# A nanobody against a gammaproteobacterial HPt domain protein

The target is a protein from Gammaproteobacteria that contains a histidine phosphotransfer (HPt) domain. The site is a helical surface where acidic and amide side chains lie among hydrophobic ones.

Target sequence: MIIDRNRMRSMTKNNQKLISTVSQLFLNELPDMILNIEHAYQAANRDELANAVHRLKSGLGNFVTSDYYQEFSYIEMIARDNKPPIVPLDKWFDEWDHTKSKLDILSAELKEMAGI

Starting nanobody (VHH) sequence: EVQLLESGGGEVQPGGSLRLSCAASGFTFSDYPMSWYRQAPGKQREWVSTISARGNTYYAESVKGRFTISRDNAKNTLYLQMSSLRAEDTAVYYCAKPKLVSVGAGPGRPSSMYWGQGTLVTVKP

In silico complex, binder last:
Amino acid sequence: MIIDRNRMRSMTKNNQKLISTVSQLFLNELPDMILNIEHAYQAANRDELANAVHRLKSGLGNFVTSDYYQEFSYIEMIARDNKPPIVPLDKWFDEWDHTKSKLDILSAELKEMAGI
Amino acid sequence: EVQLLESGGGEVQPGGSLRLSCAASGFTFSDYPMSWYRQAPGKQREWVSTISARGNTYYAESVKGRFTISRDNAKNTLYLQMSSLRAEDTAVYYCAKPKLVSVGAGPGRPSSMYWGQGTLVTVKP
Repeated sequence: MIIDRNRMRSMTKNNQKLISTVSQLFLNELPDMILNIEHAYQAANRDELANAVHRLKSGLGNFVTSDYYQEFSYIEMIARDNKPPIVPLDKWFDEWDHTKSKLDILSAELKEMAGI
Repeated sequence: EVQLLESGGGEVQPGGSLRLSCAASGFTFSDYPMSWYRQAPGKQREWVSTISARGNTYYAESVKGRFTISRDNAKNTLYLQMSSLRAEDTAVYYCAKPKLVSVGAGPGRPSSMYWGQGTLVTVKP
């Protein structure tokens, strides 16, 4: 499970219309957030890379399990490149690619929960 | 079947301009971000530019300010306007479509793309 269904229902007071609305908004923004991350990777701009990951992580915080959220915290940390050991961008991308692939699962679970 | 057909390449003097086109078919063009990549002789294929489905544009630092990506969704066509061309821009240019749409496909790694055949751009000294 990538979605934290209990938190989503609690935060929305089990309001199905609100669940659908917040899920649709996130799903509409998700492709551009991924493009921003991968653009920063291609530019080798580690500050922007970490900032772009942070923005996606912030958007996930209402939807996902703590474990999956922490995967993004790790991805953000190794992107920022401000504390040794410095992770090379190739290795960063390997971690990102693995975590990114789980976003397909998240997308499917959000659509199911949102009734869309 | 996904088809990407590039055109507009050719030989040009330094400082010159070219406009590349990519005719796309076999998918809903307007739903996908589209990219240009290039490959110089003896080098790895490198990302040049991406335009999102919503029209947001992204450029490699080496081409920023000189190249402009655009799309015409009514014609299913991707464009790359190249200006101020340099010898280092000599390469085969490829149109690319990501394989997945559900999570957004960024400029990523080349293995996640469908590719055209490419069009050669040569900038002569």

Numbering is sequential along each chain and follows no antibody scheme. At the start, the binder's CDR2 loop faces the target from Asn28 to His39, while CDR3 reaches target Glu38, Gln42 and the stretch from Asp90 to Asp104.

Each trial makes substitutions in the working design, meaning the best binder so far, and is compared with it. All structures and binding effects are computed estimates that await experimental testing.

## Ser52→Asp + Arg109→Lys

The predicted affinity of this variant comes out behind that of the starting design. Binder Arg109 forms a salt bridge with target Asp94, rests on Phe93 and hydrogen-bonds to the Asp90 backbone. Lysine may not cover all these roles, and the new aspartate may repel target Asp32. The variant has no reliable pose to confirm either idea.

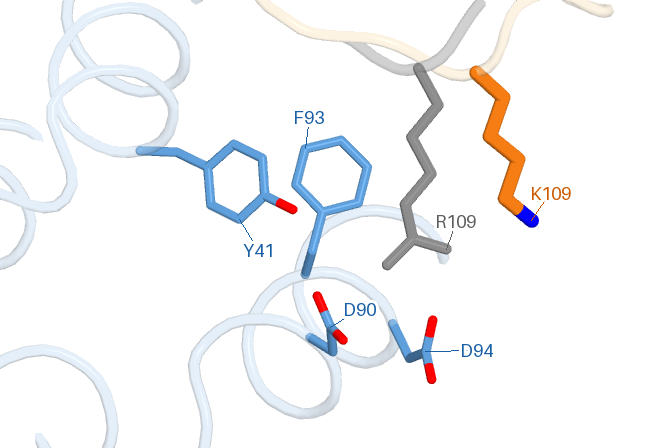
Arg109→Lys near target Asp90, Phe93 and Asp94, overlaid on the earlier pose, with the old side chain gray, the new one orange and target residues blue. Throughout, dashed lines are the polar contacts of just the one model drawn; only those that persist from model to model count as bonds in the text.

## Gly106→Ala + Arg109→Ser

With these substitutions, computed affinity decreases relative to the starting design. The binding geometry is uncertain, but serine lacks the charge and reach that binder Arg109 offers target Asp94. Alanine also adds a methyl group where binder Gly106 skims target Ile34, Leu35 and Glu38.

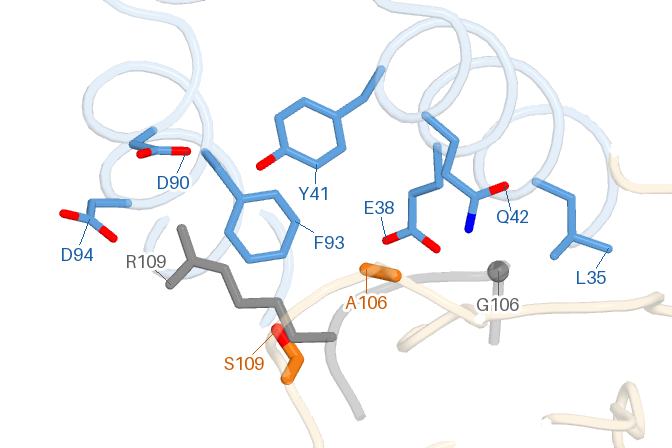
Gly106→Ala + Arg109→Ser with target Leu35, Glu38, Phe93 and Asp94.

## Ala53→Asn + Pro107→Leu

This variant is predicted to engage the target far more strongly than the starting design, and it becomes the working design. In CDR2, where Ala53 has no steady partner, asparagine hydrogen-bonds to the side chain and backbone of target Asn28 and lies against Pro31. In CDR3, Leu107 keeps proline's contacts with target Glu38 and Gln42 and extends to the rings of Tyr41 and Phe93.

The pose shifts, so that target Asp32 trades its salt bridge with binder Arg54 for hydrogen bonds from binder Ser52 and Tyr58. Either substitution, or both, could drive the gain.

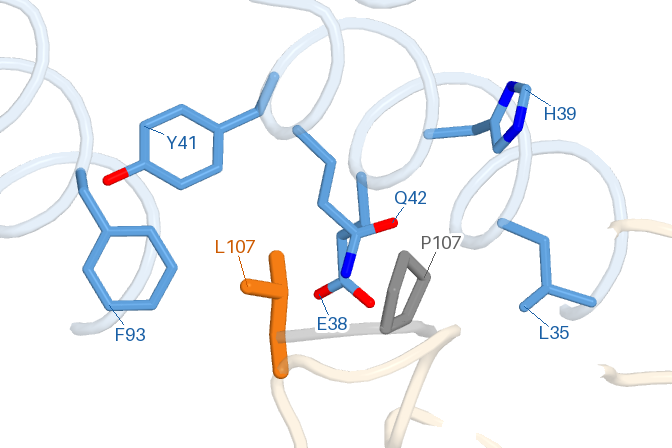
Pro107→Leu with target Glu38, Tyr41, Gln42 and Phe93.

## Tyr58→His + Val103→Tyr

Set against the working design, this variant comes out far behind in modelled affinity. Binder Tyr58 hydrogen-bonds to target Asp32 and Asn36 and lies across Leu35, Asn36 and His39, whereas the smaller histidine retains only Leu35. Binder position 103 makes little contact with either side chain, so losing Tyr58 is the likelier cause.

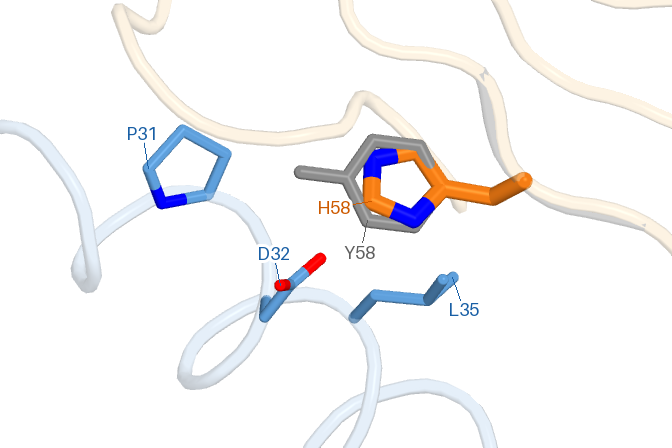
Tyr58→His near target Pro31, Asp32 and Leu35, with the old binder overlaid on the new pose.

## Asn56→Ser + Ser102→Gly

With this pair, predicted affinity falls sharply from that of the working design. Binder Ser56 preserves asparagine's hydrogen bond to target Asp32 but not its packing. Glycine gives up the bonds that binder Ser102 makes to target Asp104 and Lys100, and binder Tyr58 also loses its bond to Asp32. A thinner polar network in both loops plausibly explains the fall.

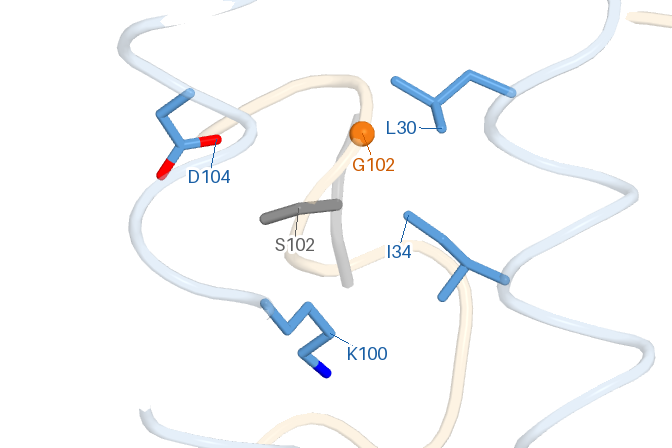
Ser102→Gly with target Leu30, Ile34, Lys100 and Asp104.

## Asn53→Arg + Arg54→Asn

This variant is expected to bind far less strongly than the working design, and it cannot be placed on the target with confidence. The swap removes the amide that binder Asn53 presents to target Asn28 and the charge that binder Arg54 pairs with target Glu29. Arginine may also be too long for the space beside target Pro31.

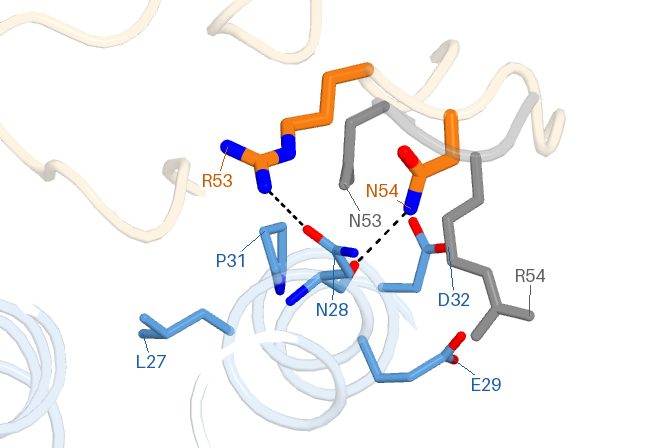
Asn53→Arg + Arg54→Asn with target Asn28, Glu29, Pro31 and Asp32.

## Thr50→Ser + Leu100→Glu

The computed affinity of this variant comes out ahead, and both substitutions join the working design. Binder Ser50 touches target Leu35 as threonine does. Binder Glu100, like leucine, lies against target Asp104, but now brings like charges together. These direct contacts do not explain the gain. It may arise elsewhere in CDR3, where the Val103 backbone gains a bond to target Lys100 and Arg109 settles against target Asp97.

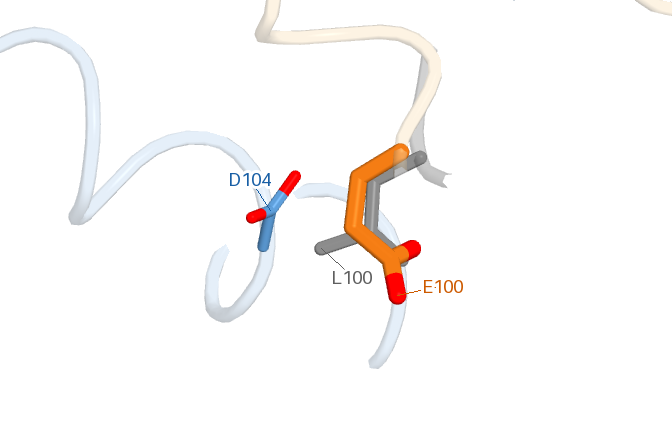
Leu100→Glu beside target Asp104.

## Arg54→Glu + Ala105→Arg

These substitutions greatly lower predicted affinity relative to the working design, and no dependable pose emerges. Reversing the charge at binder position 54 would turn a salt bridge with target Glu29 into repulsion. Binder Ala105 bonds through its backbone to target Glu38, a close approach that a bulky arginine may obstruct.

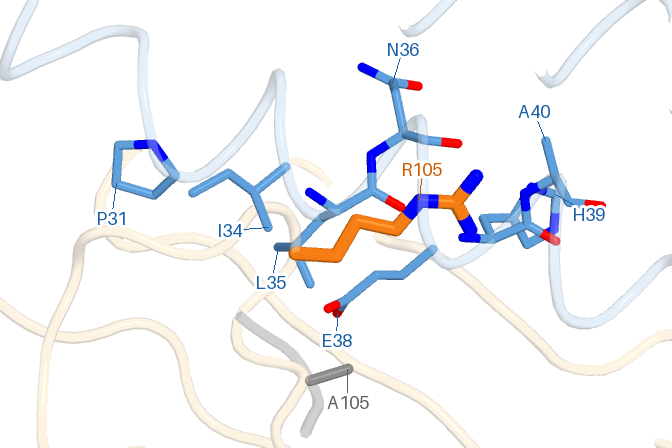
Ala105→Arg overlaid on the earlier pose, near target Ile34, Leu35 and Glu38.

## Asn56→Gly + Ser102→Val

This variant is modelled as binding much more weakly than the working design. Glycine abandons the hold of binder Asn56 on target Asp32. Valine has no hydroxyl to replace the bond from binder Ser102 to target Asp104. The pose shifts, and binder Asn53 loses contact with target Pro31 and its bond to the Asn28 side chain. New backbone bonds from CDR3 apparently fail to compensate.

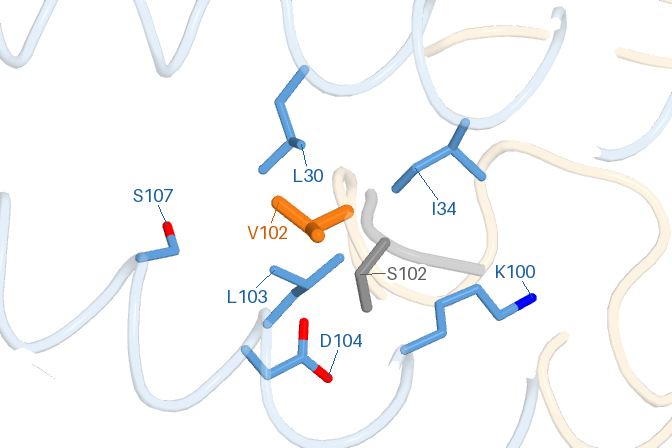
Ser102→Val with target Ile34, Leu103 and Asp104.

## Glu100→Asp + Ser102→Tyr

In predicted affinity, this variant trails the working design by a wide margin. Binder Asp100 keeps a negative charge near target Asp104 without glutamate's packing. Binder Tyr102 reaches target Leu27, Leu30, Ser107 and Lys111 but forfeits serine's bond to Asp104. CDR2 also loses hydrogen bonds to target Asn28 and Asn36, suggesting that the disturbance spreads across the interface.

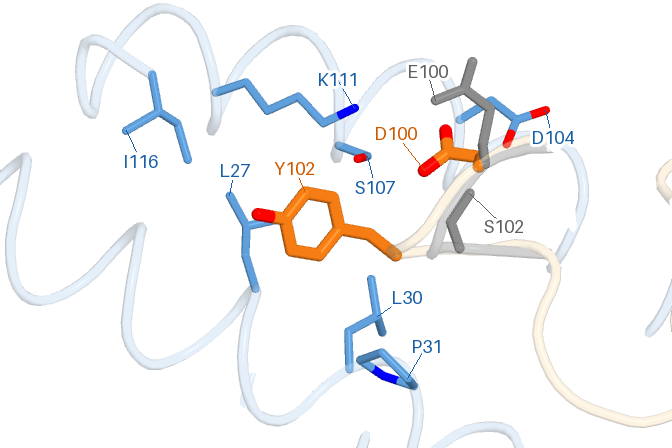
Glu100→Asp + Ser102→Tyr near target Leu27, Leu30, Asp104 and Lys111, with the old binder overlaid on the new pose.

## Ser102→Arg + Leu107→His

With this pair, computed affinity drops far below that of the working design. Binder Arg102 loses serine's bond to target Asp104 and lies against Pro31, close to the like charge of Lys111. Binder His107 exchanges leucine's packing on target Glu38 for Tyr41 and forms hydrogen bonds to Glu38 and Gln42. Position 102 therefore looks the more costly, although the effects are not separated.

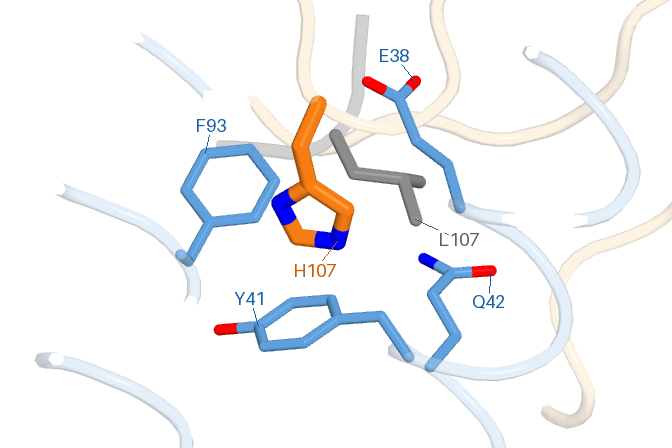
Leu107→His with target Glu38, Tyr41, Gln42 and Phe93.

## Gly104→Leu + Ala105→Asp

This variant is predicted to engage the target far less strongly than the working design, and its placement is unresolved. Binder Gly104 just grazes target Ile34, Leu35 and Glu38, where leucine may find no room. Aspartate at binder position 105 would put a negative charge beside target Glu38, the partner of the Ala105 backbone.

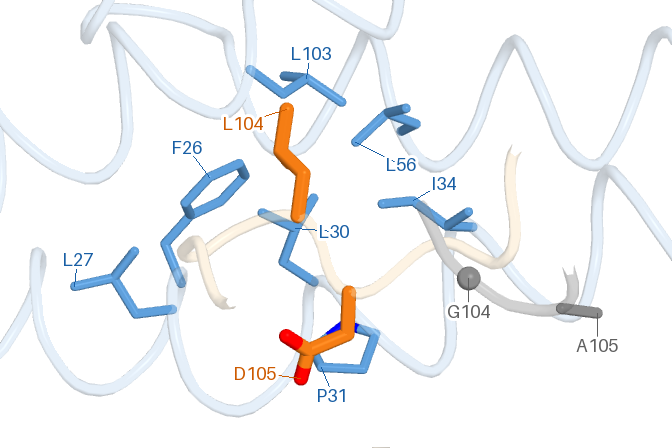
Gly104→Leu + Ala105→Asp overlaid on the earlier pose, near target Leu30, Pro31 and Ile34.

## Arg54→Asn + Leu107→Ile

The modelled affinity of this variant comes out ahead, making it the working design. Binder Asn54 exchanges arginine's salt bridge with target Glu29 for hydrogen bonds to Asp32 and to the side chain and backbone of Asn28. Its presence here suggests that Asn53→Arg is the main liability in the earlier swap.

Binder Leu107 by this stage rests only on target Glu38 and Gln42. Isoleucine adds Tyr41 and Phe93, and the backbones of binder Gly106 and Ile107 now bond to Glu38. Better fit in either loop may outweigh the loss of the bond from binder Tyr58 to target Asn36.

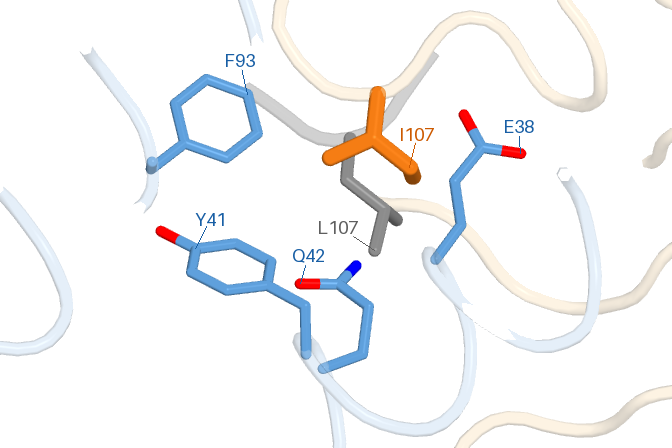
Leu107→Ile with target Glu38, Tyr41, Gln42 and Phe93.

## Tyr59→Phe + Ser102→Phe

With these substitutions, predicted affinity decreases relative to the working design. Binder position 59 keeps its backbone bond to target His39. Binder Phe102 spreads over target Leu27, Leu30, Pro31, Ile34, Leu103 and Ser107, but serine's bond to Asp104 disappears, as does that from binder Ala105 to target Glu38. Hydrophobic burial may repay part of the cost, since the loss is milder than in the other trials at position 102.

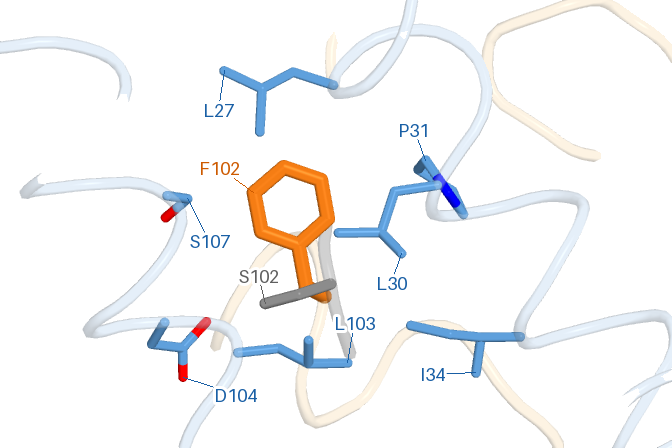
Ser102→Phe with target Leu27, Leu30, Ile34, Leu103 and Asp104.

## Tyr58→Thr + Tyr59→Leu

This variant is expected to bind far more weakly than the working design, and it yields no trustworthy pose. Threonine is probably too short to span target Asp32, Leu35, Asn36 and His39 as binder Tyr58 does. Binder Tyr59 bonds to His39 through its backbone, which leucine could in principle also do.

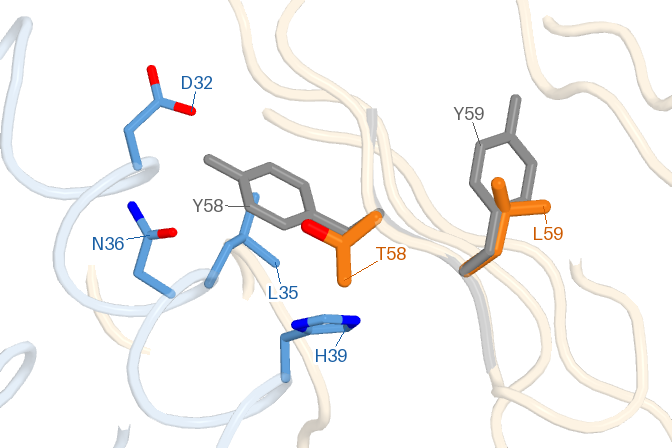
Tyr58→Thr + Tyr59→Leu overlaid on the earlier pose, near target Asp32, Leu35, Asn36 and His39.

## Tyr58→Asn + Gly104→Asp

Set against the working design, this variant comes out far behind in computed affinity. With no settled geometry, the explanation rests on chemistry. Asparagine lacks the ring that binder Tyr58 lays on target Leu35 and His39, and aspartate adds bulk and negative charge where binder Gly104 passes target Glu38.

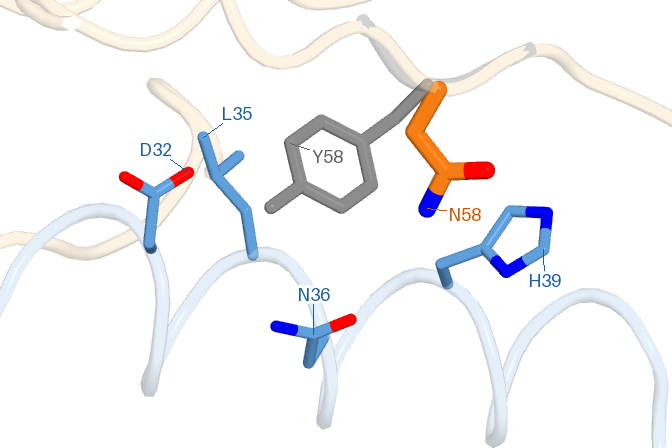
Tyr58→Asn overlaid on the earlier pose, near target Asp32, Leu35, Asn36 and His39.

## Ser102→Val + Gly106→Asn

With this pair, predicted affinity falls steeply from that of the working design. Binder Val102 contacts target Leu30, Ile34 and Leu103 but lacks serine's bond to Asp104. Binder Asn106 keeps glycine's backbone bond to target Glu38 and gains a bond to Lys100. Meanwhile, binder Ala105 loses its bond to target Glu38 and binder Ile107 leaves target Tyr41, so the new contacts seem to displace more useful ones.

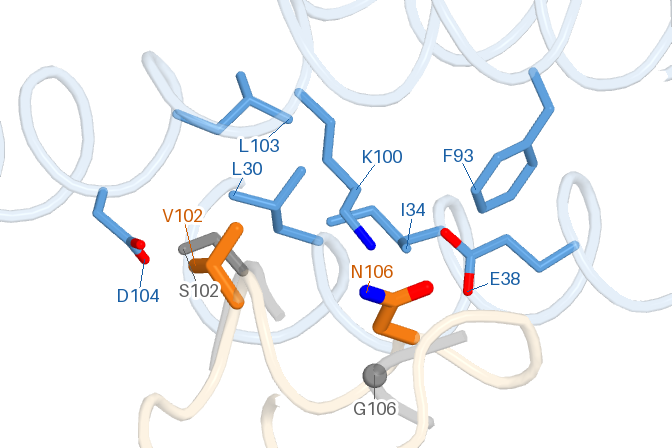
Ser102→Val + Gly106→Asn with target Ile34, Glu38, Lys100 and Asp104.

## What the target asks of a binder

The best design of the series carries Thr50→Ser + Ala53→Asn + Arg54→Asn + Leu100→Glu + Pro107→Ile. It is predicted to bind far more strongly than the starting design, and its interface is modelled with confidence.

Final sequence: EVQLLESGGGEVQPGGSLRLSCAASGFTFSDYPMSWYRQAPGKQREWVSSISNNGNTYYAESVKGRFTISRDNAKNTLYLQMSSLRAEDTAVYYCAKPKEVSVGAGIGRPSSMYWGQGTLVTVKP

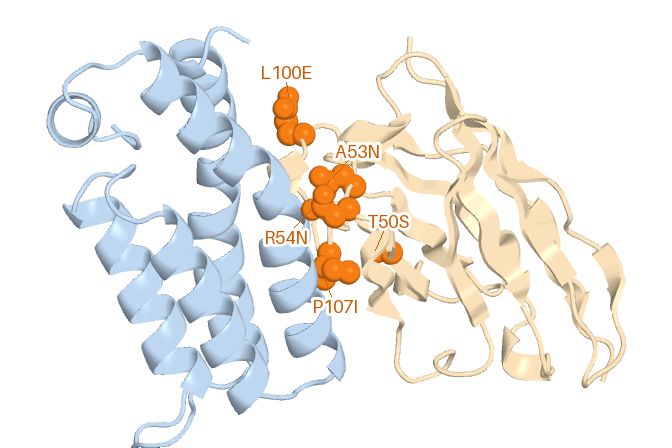
The whole final complex, with the target pale blue, the binder pale orange and side chains that differ from the start as orange spheres.

Because the substitutions come in pairs, preferences at single positions are inferences. In CDR2, the predictions favor neutral hydrogen-bonding side chains, with Ser52, Asn53, Asn54 and Asn56 gathered around target Asn28 and Asp32. They also favor tyrosine at binder position 58, bonding to target Asp32 while covering Leu35, Asn36 and His39.

In CDR3, they favor a small hydroxyl side chain at 102 for target Asp104, small residues at 104 to 106 that let the backbone approach target Glu38, and a branched hydrophobic side chain at 107 against target Tyr41 and Phe93. Binder Glu100 and Arg109 supply complementary charges, pairing in the final model with target Lys111 and Asp97 respectively.

The predictions disfavor shrinking binder Tyr58, replacing Arg109, crowding positions 104 to 106, and placing acidic residues near target Glu29, Asp32 or Glu38. They also disfavor giving up the hydroxyl of binder Ser102, even for a side chain that touches more of the target.